Reading a nanobody interface through its variants

The starting design is a nanobody modelled against a maleylpyruvate isomerase N-terminal domain-containing protein from Actinomycetes. Every structure here, like every gain, loss or tie in binding, is computed rather than measured.

Target sequence: MTHTAAGYAAAVDRLDLLTQRFASAAERVSDWGAPVPACPRWTARKLVVHLGLIHAWAASAIGASHAPPEAQFDLGDAPLPTWYRARAGELIATLRASAPDSTAWTLWGERVAAFWARRQGHETIVHTFDLAQSLGAGAGEPRADLWSVPEDLALDGIREVVEGFYPRQVRLGRSAGLPGVVRIEVRTDDGALLATLDVPARDGSSDGPLLGTLRGSASQLYLGLWGRAPLPGADAELAEAIHAARLTP

Starting nanobody: ELQLVESGGGLVQAGGSLTVSCAASGDIDSIVTEGWSRQAPGKERELVAEISSNGRTKYADTVKGRFTISRDNAKNTLYLQMNSLKPEDTAMYYCAATTPISRFFGYSHWGQGTQVTVSG

In silico complex, binder last:
């Protein structure tokens, strides 16, 4: 992704809106002990605390040469949504005070601040899905007024998994990698082909045998790759192979 | 602090079955991914099975079809049901967990282990 000053500013503005949307959803929580369907061991309280601490961790990575330590939770006297807004605000302010190429510790790729604007956007939108499910009327469906993902952001999230997380999982020995190439066909809601991505086999090859094809909307594929929904277009064998390859941490 | 304590190991005949358990205590809400690893004497620790926060499981090829990982959230206990045991399954079995940050780096919390010995 090209890190222009205008593109970076737009990404930080989008992150600001995403974090404000998450905070607004958190303000609607009436039972902080309510389960989070996508993460059944978690409560709504834990989900909000987790995202705030991840924002603080991201902020501390700006200007750092090494992975920063985990941020410590200190609610003080604040209501939890107010505490979350402060953690998100600190991240936004840090990113706005930086150039896209300002030095930062990152999980992969270029060691620049622009990485965190992107990574925190995806962290926020996925966990907004989780919170919207917790606030939904059962059956695991998120409240529709609390969660959506723009097609361009969902497509970028698919690319983040394929190009960032999956190669890192293999490089760090957490994944043996895919035994064959997986094709991802991203389609618009009316069925038109928007993009095709090939996820390479464990040897780095995109020319190897095709293991299978995932096929669906950007949002379905995005949620599927993050384990929040079934992998669209996958039969049971393909789905098992992808889960075993642990494309995300 | 999150603590993990294994139990249920022992001596079992080849072809037999055994369940090991892992009780979690302390900061259990910090757990993201849980799993079982094993280490035979003189060998490196290897992943056996894991279960994510959403319930999805993963198994080493050497145990697929024979071992089942499961979780009882009410008891904060992780299980590994081991069937059709072989002498090659003899190892110290360790329970492990990741936290929200540590998931990017690997398992950060480990139990002390429980010995499984398969004879015959």
């Amino acid at each position: 992704m090209t890190h222009t000053a205008a593109g970076y500013a737009a990404a930080v503005d989008r992150l600001d809106l995403l974090t404000q949307r998450f905070a607004s959803a958190a303000e609607r929580v009436s039972d902080w002990g309510a389960p989070v369907p996508a993460c059944p061991r978690w409560t709504a309280r834990k989900l909000v605390v987790h995202l705030g601490l991840i924002h603080a961790w991201a902020a501390s990575a700006i200007g750092a040469s090494h992975a920063p330590p985990e941020a410590q939770f200190d609610l003080g006297d604040a209501p939890l949504p107010t505490w979350y807004r402060a953690r998100a605000g600190e991240l936004i302010a840090t990113l706005r005070a930086s150039a896209p190429d300002s030095t930062a510790w990152t999980l992969w790729g270029e060691r620049v601040a622009a990485f965190w604007a992107r990574r925190q956007g995806h962290e926020t939108i996925v966990h907004t899905f989780d919170l919207a499910q917790s606030l939904g009327a059962g059956a695991g469906e998120p409240r529709a007024d609390l969660w959506s993902v723009p097609e361009d952001l969902a497509l970028d999230g698919i690319r983040e998994v394929v190009e960032g997380f999956y190669p890192r999982q293999v490089r760090l020995g957490r994944s043996a990698g895919l035994p064959g190439v997986v094709r991802i066909e991203v389609r618009t809601d009316d069925g038109a082909l928007l993009a095709t991505l090939d996820v390479p086999a464990r040897d780095g090859s995109s020319d190897g045998p095709l293991l299978g094809t995932l096929r669906g909307s950007a949002s379905q594929l995005y949620l599927g790759l993050w384990g929040r929904a079934p992998l669209p277009g996958a039969d049971a064998e393909l789905a098992e192979a992808i889960h075993a390859a642990r494309l995300t941490p | 602090e999150l603590q993990l304590v294994e139990s249920g190991g022992g001596l079992v005949q080849a072809g037999g079955s055994l369940t090991v358990s892992c009780a979690a205590s302390g900061d259990i809400d910090s757990i993201v991914t849980e799993g079982w690893s094993r280490q035979a004497p003189g060998k490196e620790r290897e992943l056996v099975a894991e279960i994510s926060s959403n319930g999805r499981t993963k198994y080493a090829d050497t145990v697929k079809g024979r071992f089942t990982i499961s979780r009882d959230n009410a008891k904060n206990t992780l299980y590994l049901q081991m069937n059709s045991l072989k002498p090659e399954d003899t190892a110290m079995y360790y329970c492990a967990a990741t936290t929200p940050i540590s998931r990017f780096f690997g398992y950060s919390h480990w139990g002390q282990g429980t010995q499984v010995t398969v004879s015959g």

Numbering runs sequentially along each chain, not by an antibody scheme. The binder's CDR3 loop lays Ile101, Phe104 and Phe105 around target Trp57, while its Arg103 pairs with target Glu123. From CDR1 and CDR2, Glu34 and Glu50 form salt bridges with target Arg41 and Arg246, respectively. Each variant mutates the parent sequence, meaning the best binder so far.

Q: How does S102Y in CDR3 alter the interaction with the target?

A: The predicted interaction is greatly diminished. Binder Ser102 only grazes target Glu70. A bulky ring may be hard to accommodate here, but the variant has no reliable pose in which to check.

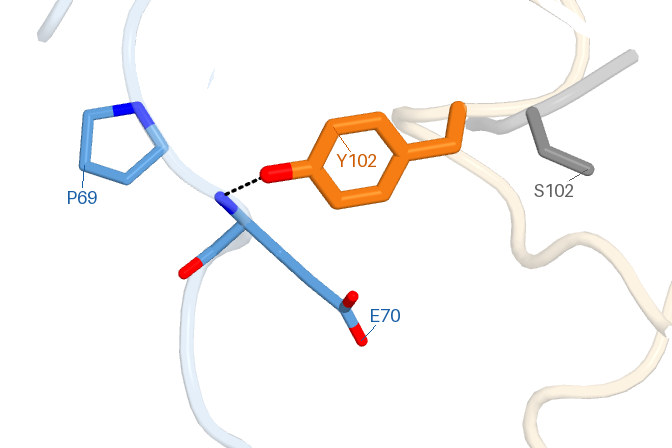
S102Y beside target Pro69 and Glu70, with the old side chain gray, the new one orange and target residues blue. Throughout, dashed lines are the polar contacts of just the one model drawn; only those that persist from model to model count as bonds in the text.

Q: Does the I101V variant bind less well than the parent sequence?

A: No, it is predicted to bind better. In CDR3, Ile101 rests against target Ile54, Trp57 and Glu70. Valine gives up the first contact, keeps the others and adds a backbone hydrogen bond to Glu70. One carbon smaller and still hydrophobic, it may let the loop settle more comfortably. I101V is carried forward.

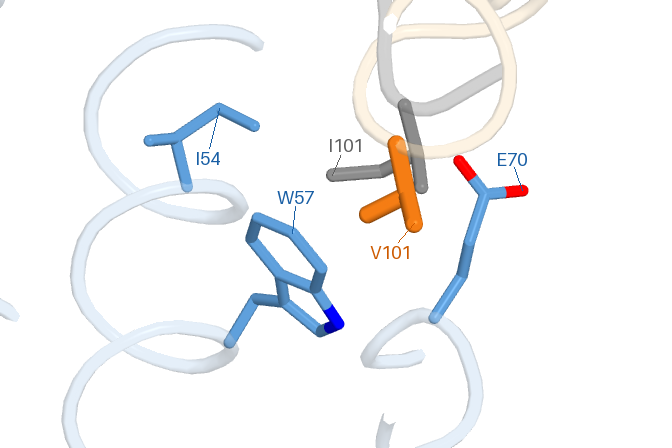
I101V with target Ile54, Trp57 and Glu70.

Q: What word describes the binding consequence of V32E, T33I, E50W and V101N together?

A: Decline, predicted to be large. No dependable pose emerges. Polar groups replace the binder valines that meet target Trp42 and Trp57, and E50W removes the charge paired with target Arg246. Any of these could contribute.

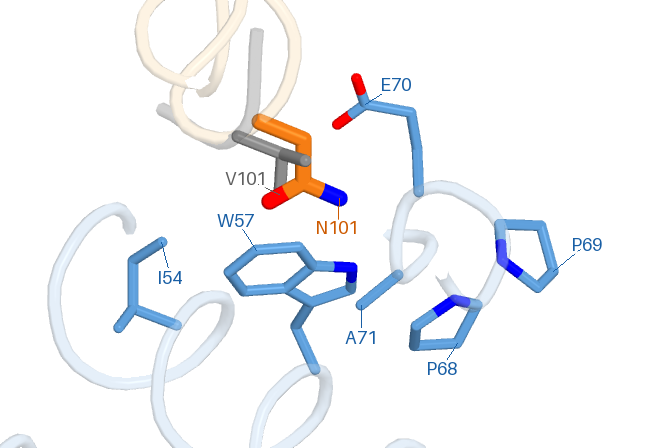
V101N with target Ile54, Trp57 and Glu70.

Q: How do E50W and F104G alter the interaction?

A: It is sharply diminished in the prediction, and the binder's placement becomes uncertain. In the parent sequence, Phe104 nestles among target Trp57, Leu107, Phe165 and Pro249. Glycine has no side chain to fill that hydrophobic space, though its effect cannot be separated from that of the bulky tryptophan in CDR2.

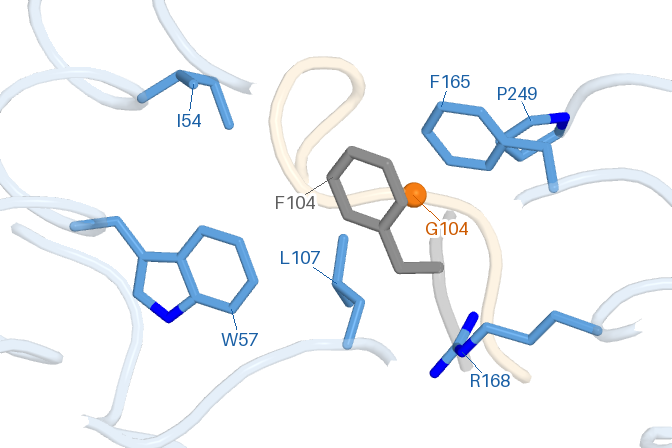
F104G, overlaid on the parent's pose, with target Trp57, Leu107, Phe165 and Pro249.

Q: Does the variant with E34D, N54A, V101W and F104W bind less well than the parent sequence?

A: Yes, it is expected to bind far less well. Two tryptophans may overcrowd the area around target Trp57, and the shorter Asp34 in CDR1 may struggle to reach target Arg41. N54A trims a lightly touching side chain. Without a trustworthy pose, the cause stays open.

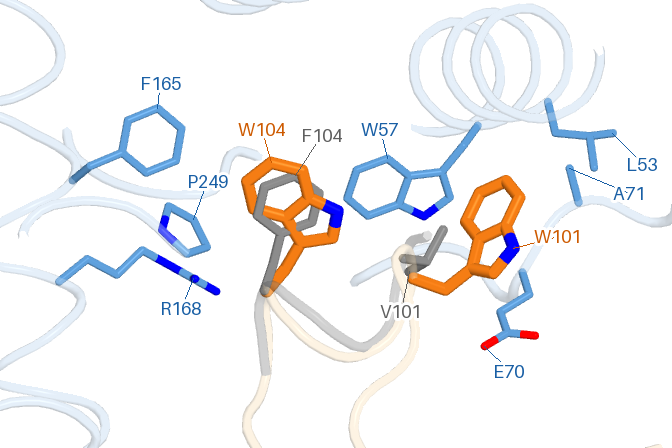
F104W and V101W with target Trp57, Glu70 and Phe165.

Q: What follows for binding from T33H with S102Y?

A: Decline, as computed. Binder His33 reaches target Pro249, where threonine had no steady partner, and binder Tyr102 leans on target Glu70. Tyrosine can therefore be accommodated, and these added contacts do not explain the loss.

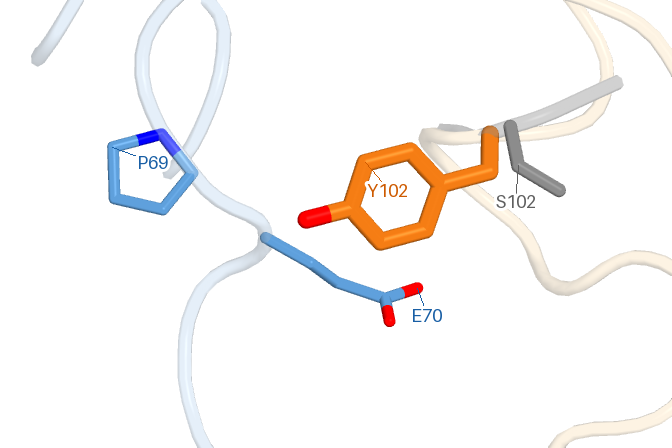
S102Y with target Pro69 and Glu70.

Q: What do S52D and F105Y do to the interaction?

A: They greatly diminish it in the model. Binder Phe105 sits against target Trp57, Ala67 and Trp105, which tyrosine only skims, perhaps because its hydroxyl suits this nonpolar patch poorly. Binder position 52 shifts its faint contact from target Arg41 to Arg246, and binder Val101 loses its backbone hydrogen bond. Neither mutation can be blamed alone.

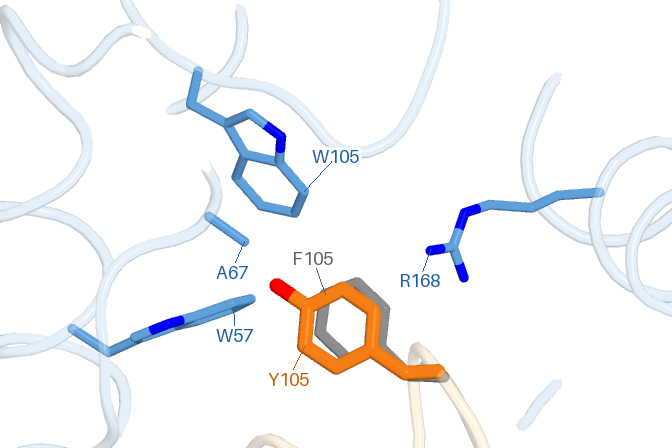
F105Y with target Trp57, Ala67, Trp105 and Arg168.

Q: Does combining S53T, S102A, F104D and G106F weaken binding?

A: Yes, predicted binding is much weaker, with no convincing pose. F104D puts a charge where a ring filled a hydrophobic pocket. G106F may restrict CDR3, while S53T adds a branch against target Cys39 and Trp42, so several causes are plausible.

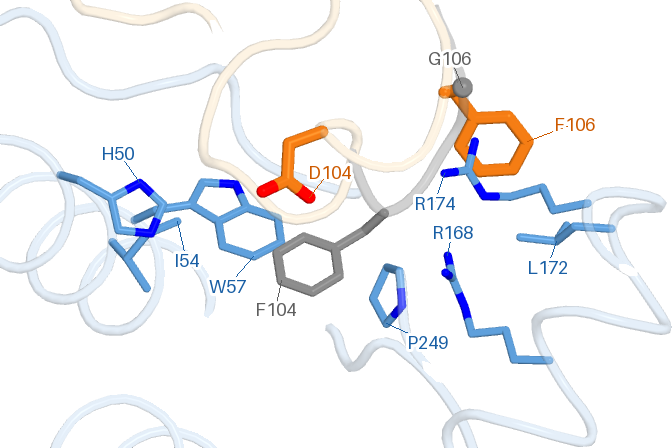
F104D and G106F, overlaid on the parent's pose, with target Trp57, Arg168, Leu172 and Arg174.

Q: Which word sums up binding after D29F, S30Y, S53G and G106I?

A: Decline, and a steep one by prediction. The mutations remove binder Asp29's salt bridge to target Arg45 and the serine side chain lying against target Cys39 and Trp42, while adding bulk to CDR1 and CDR3. The complex is too uncertain to show what the new residues touch.

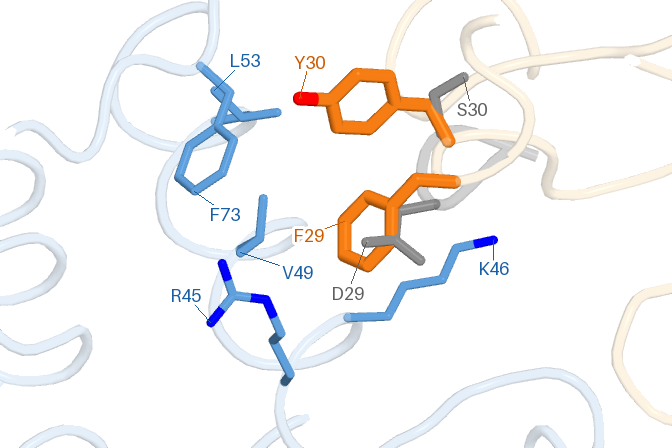
D29F and S30Y with target Arg45, Lys46, Val49, Leu53 and Phe73.

Q: How do S30I and S52R alter the interaction?

A: The predicted interaction is greatly enhanced. Binder position 30 trades a faint touch on target Lys46 for light contacts with Val49, Leu53 and Phe73, a hydrophobic patch suited to isoleucine. In CDR2, Ser52 only brushes target Arg41, whereas Arg52 lies against target Arg246. Arginines can stack despite their like charges, which may apply here. Binder Asn73 also gains a hydrogen bond to the backbone of target Pro40. Both mutations are carried forward and share the credit.

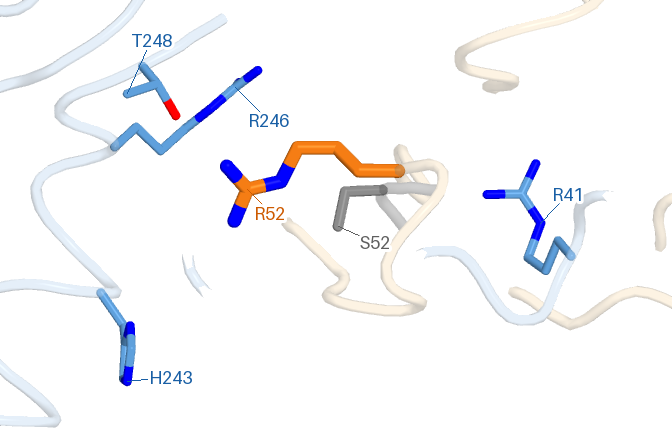
S52R with target Arg41, His243, Arg246 and Thr248.

Q: Does the variant with I30T, R52S, S53D and T98K bind less well than the parent sequence?

A: Yes, far less well in the model. Binder Ser52 gives up the contact with target Arg246, and binder Thr30 no longer reaches target Val49. The binder's Asp53 keeps serine's partners, and its Lys98 finds none. Undoing the previous pair of mutations probably contributes, though the new charges may matter too.

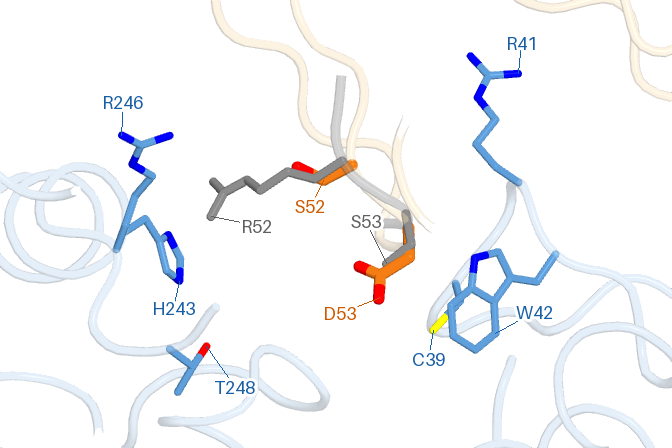
S53D and R52S with target Cys39, Arg41, Trp42 and Arg246.

Q: What is the binding consequence of R103L with F104D?

A: Decline, computed to be large. Binder Leu103 keeps a backbone hydrogen bond to target Arg174 but loses the salt bridge to target Glu123. Binder Asp104 pairs with target Arg168 and Arg174, abandoning the hydrophobic pocket. The new salt bridges apparently cannot repay these combined losses.

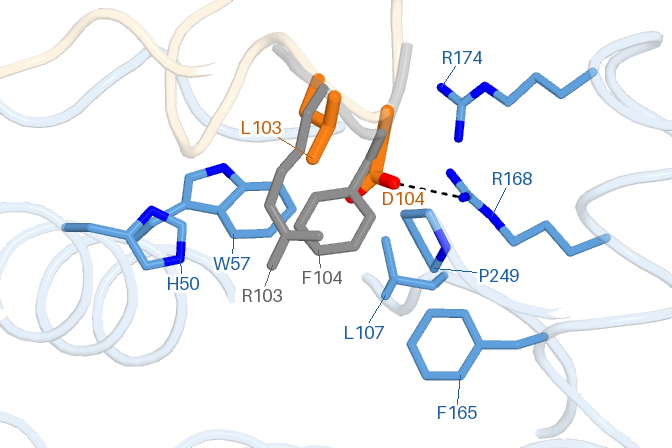
F104D and R103L with target His50, Trp57, Phe165, Arg168 and Arg174.

Q: How does T99H change the interaction?

A: It is predicted to be greatly diminished. In CDR3, Thr99 hydrogen-bonds to target Glu70. Histidine instead presses against target Leu53 and Glu70 and bonds to the backbone of Ala71, while binder Val101 loses its own bond to Glu70. The smaller threonine seems to position the loop better.

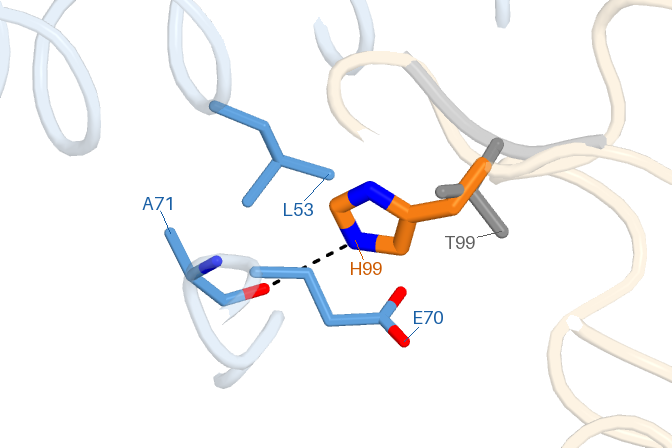
T99H with target Leu53, Glu70 and Ala71.

Q: Does the D29L variant bind less well than the parent sequence?

A: No, it is expected to bind about as well. This CDR1 position exchanges packing against target Arg45 and Val49 for a backbone hydrogen bond to Lys46. Binder Ile28 and Ile30 gain contacts as binder Val32 and Ser53 lose theirs, suggesting an even trade. The parent sequence stays.

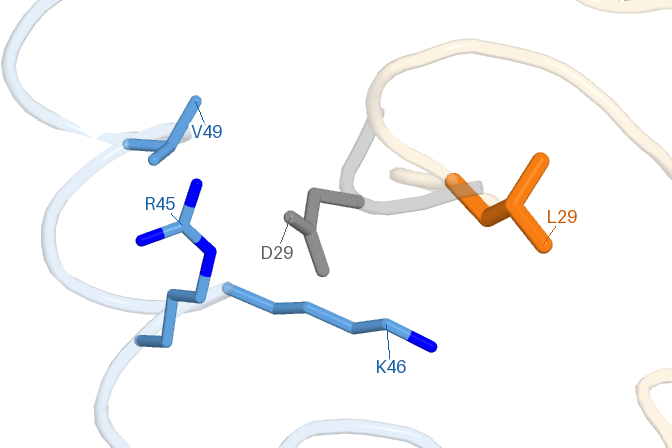
D29L with target Arg45, Lys46 and Val49.

Q: What word captures binding when D29L comes with T33D, N54M and Y107F?

A: Improvement, according to the prediction. Binder Leu29 now lies against target Arg45, Lys46 and Phe73, whose carbon stems and ring can suit leucine. In CDR2, Met54 extends asparagine's light contacts to target Trp226 and Arg228. Binder positions 33 and 107 have no steady partner before or after. Since D29L alone is about neutral, the gain appears to need at least one companion mutation. All four are carried forward.

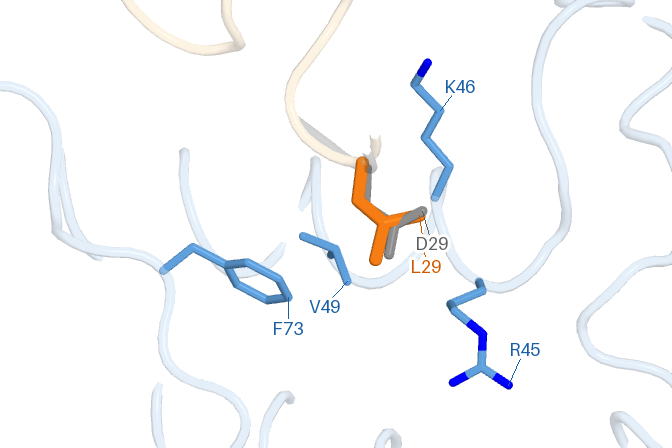
D29L with target Arg45, Lys46, Val49 and Phe73.

Q: How does E50S alter the interaction?

A: It leaves predicted binding essentially unaltered. Serine drops the CDR2 salt bridge to target Arg246, while binder Glu34 gains one with target Arg41, possibly compensating. The parent sequence keeps Glu50.

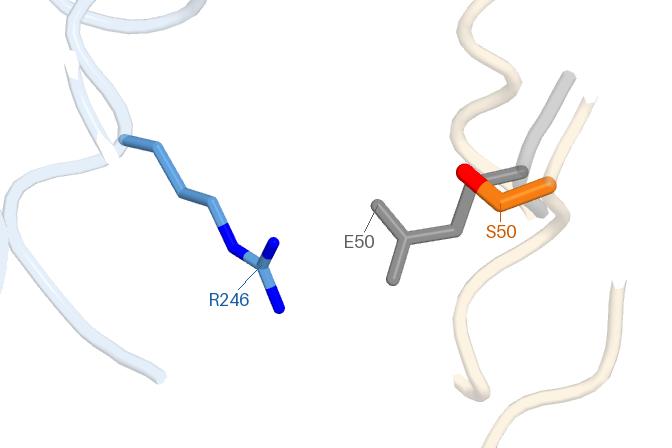
E50S with target Arg246.

The best design overall carries D29L, S30I, T33D, S52R, N54M, I101V and Y107F. It has a confidently modelled interface and is predicted to bind far better than the start.

Final nanobody: ELQLVESGGGLVQAGGSLTVSCAASGDILIIVDEGWSRQAPGKERELVAEIRSMGRTKYADTVKGRFTISRDNAKNTLYLQMNSLKPEDTAMYYCAATTPVSRFFGFSHWGQGTQVTVSG

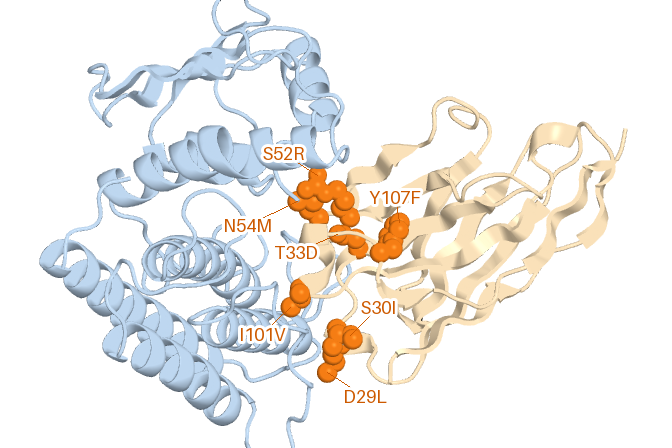
The whole final complex, with the target pale blue, the binder pale orange and side chains that differ from the start as orange spheres.

The predictions favor a binder whose CDR3 fits closely around target Trp57, with phenylalanines at 104 and 105 and a compact hydrophobic valine at 101. Polar contacts frame this core: binder Thr99 meets target Glu70, and binder Arg103 meets target Glu123. Outside CDR3, they favor the binder's Ile30 and Arg52 together, and Leu29 in company with Asp33, Met54 and Phe107. Binder Ser53 stays small against target Cys39 and Trp42, while the salt bridge from binder Glu50 appears dispensable.

The clearest things to avoid in the binder are tyrosine at 102 and histidine at 99. Every variant replacing either Phe104 or Phe105 also has much weaker predicted binding, though always alongside other mutations. On this target, extra contacts seem to help little when they disturb the fit of CDR3.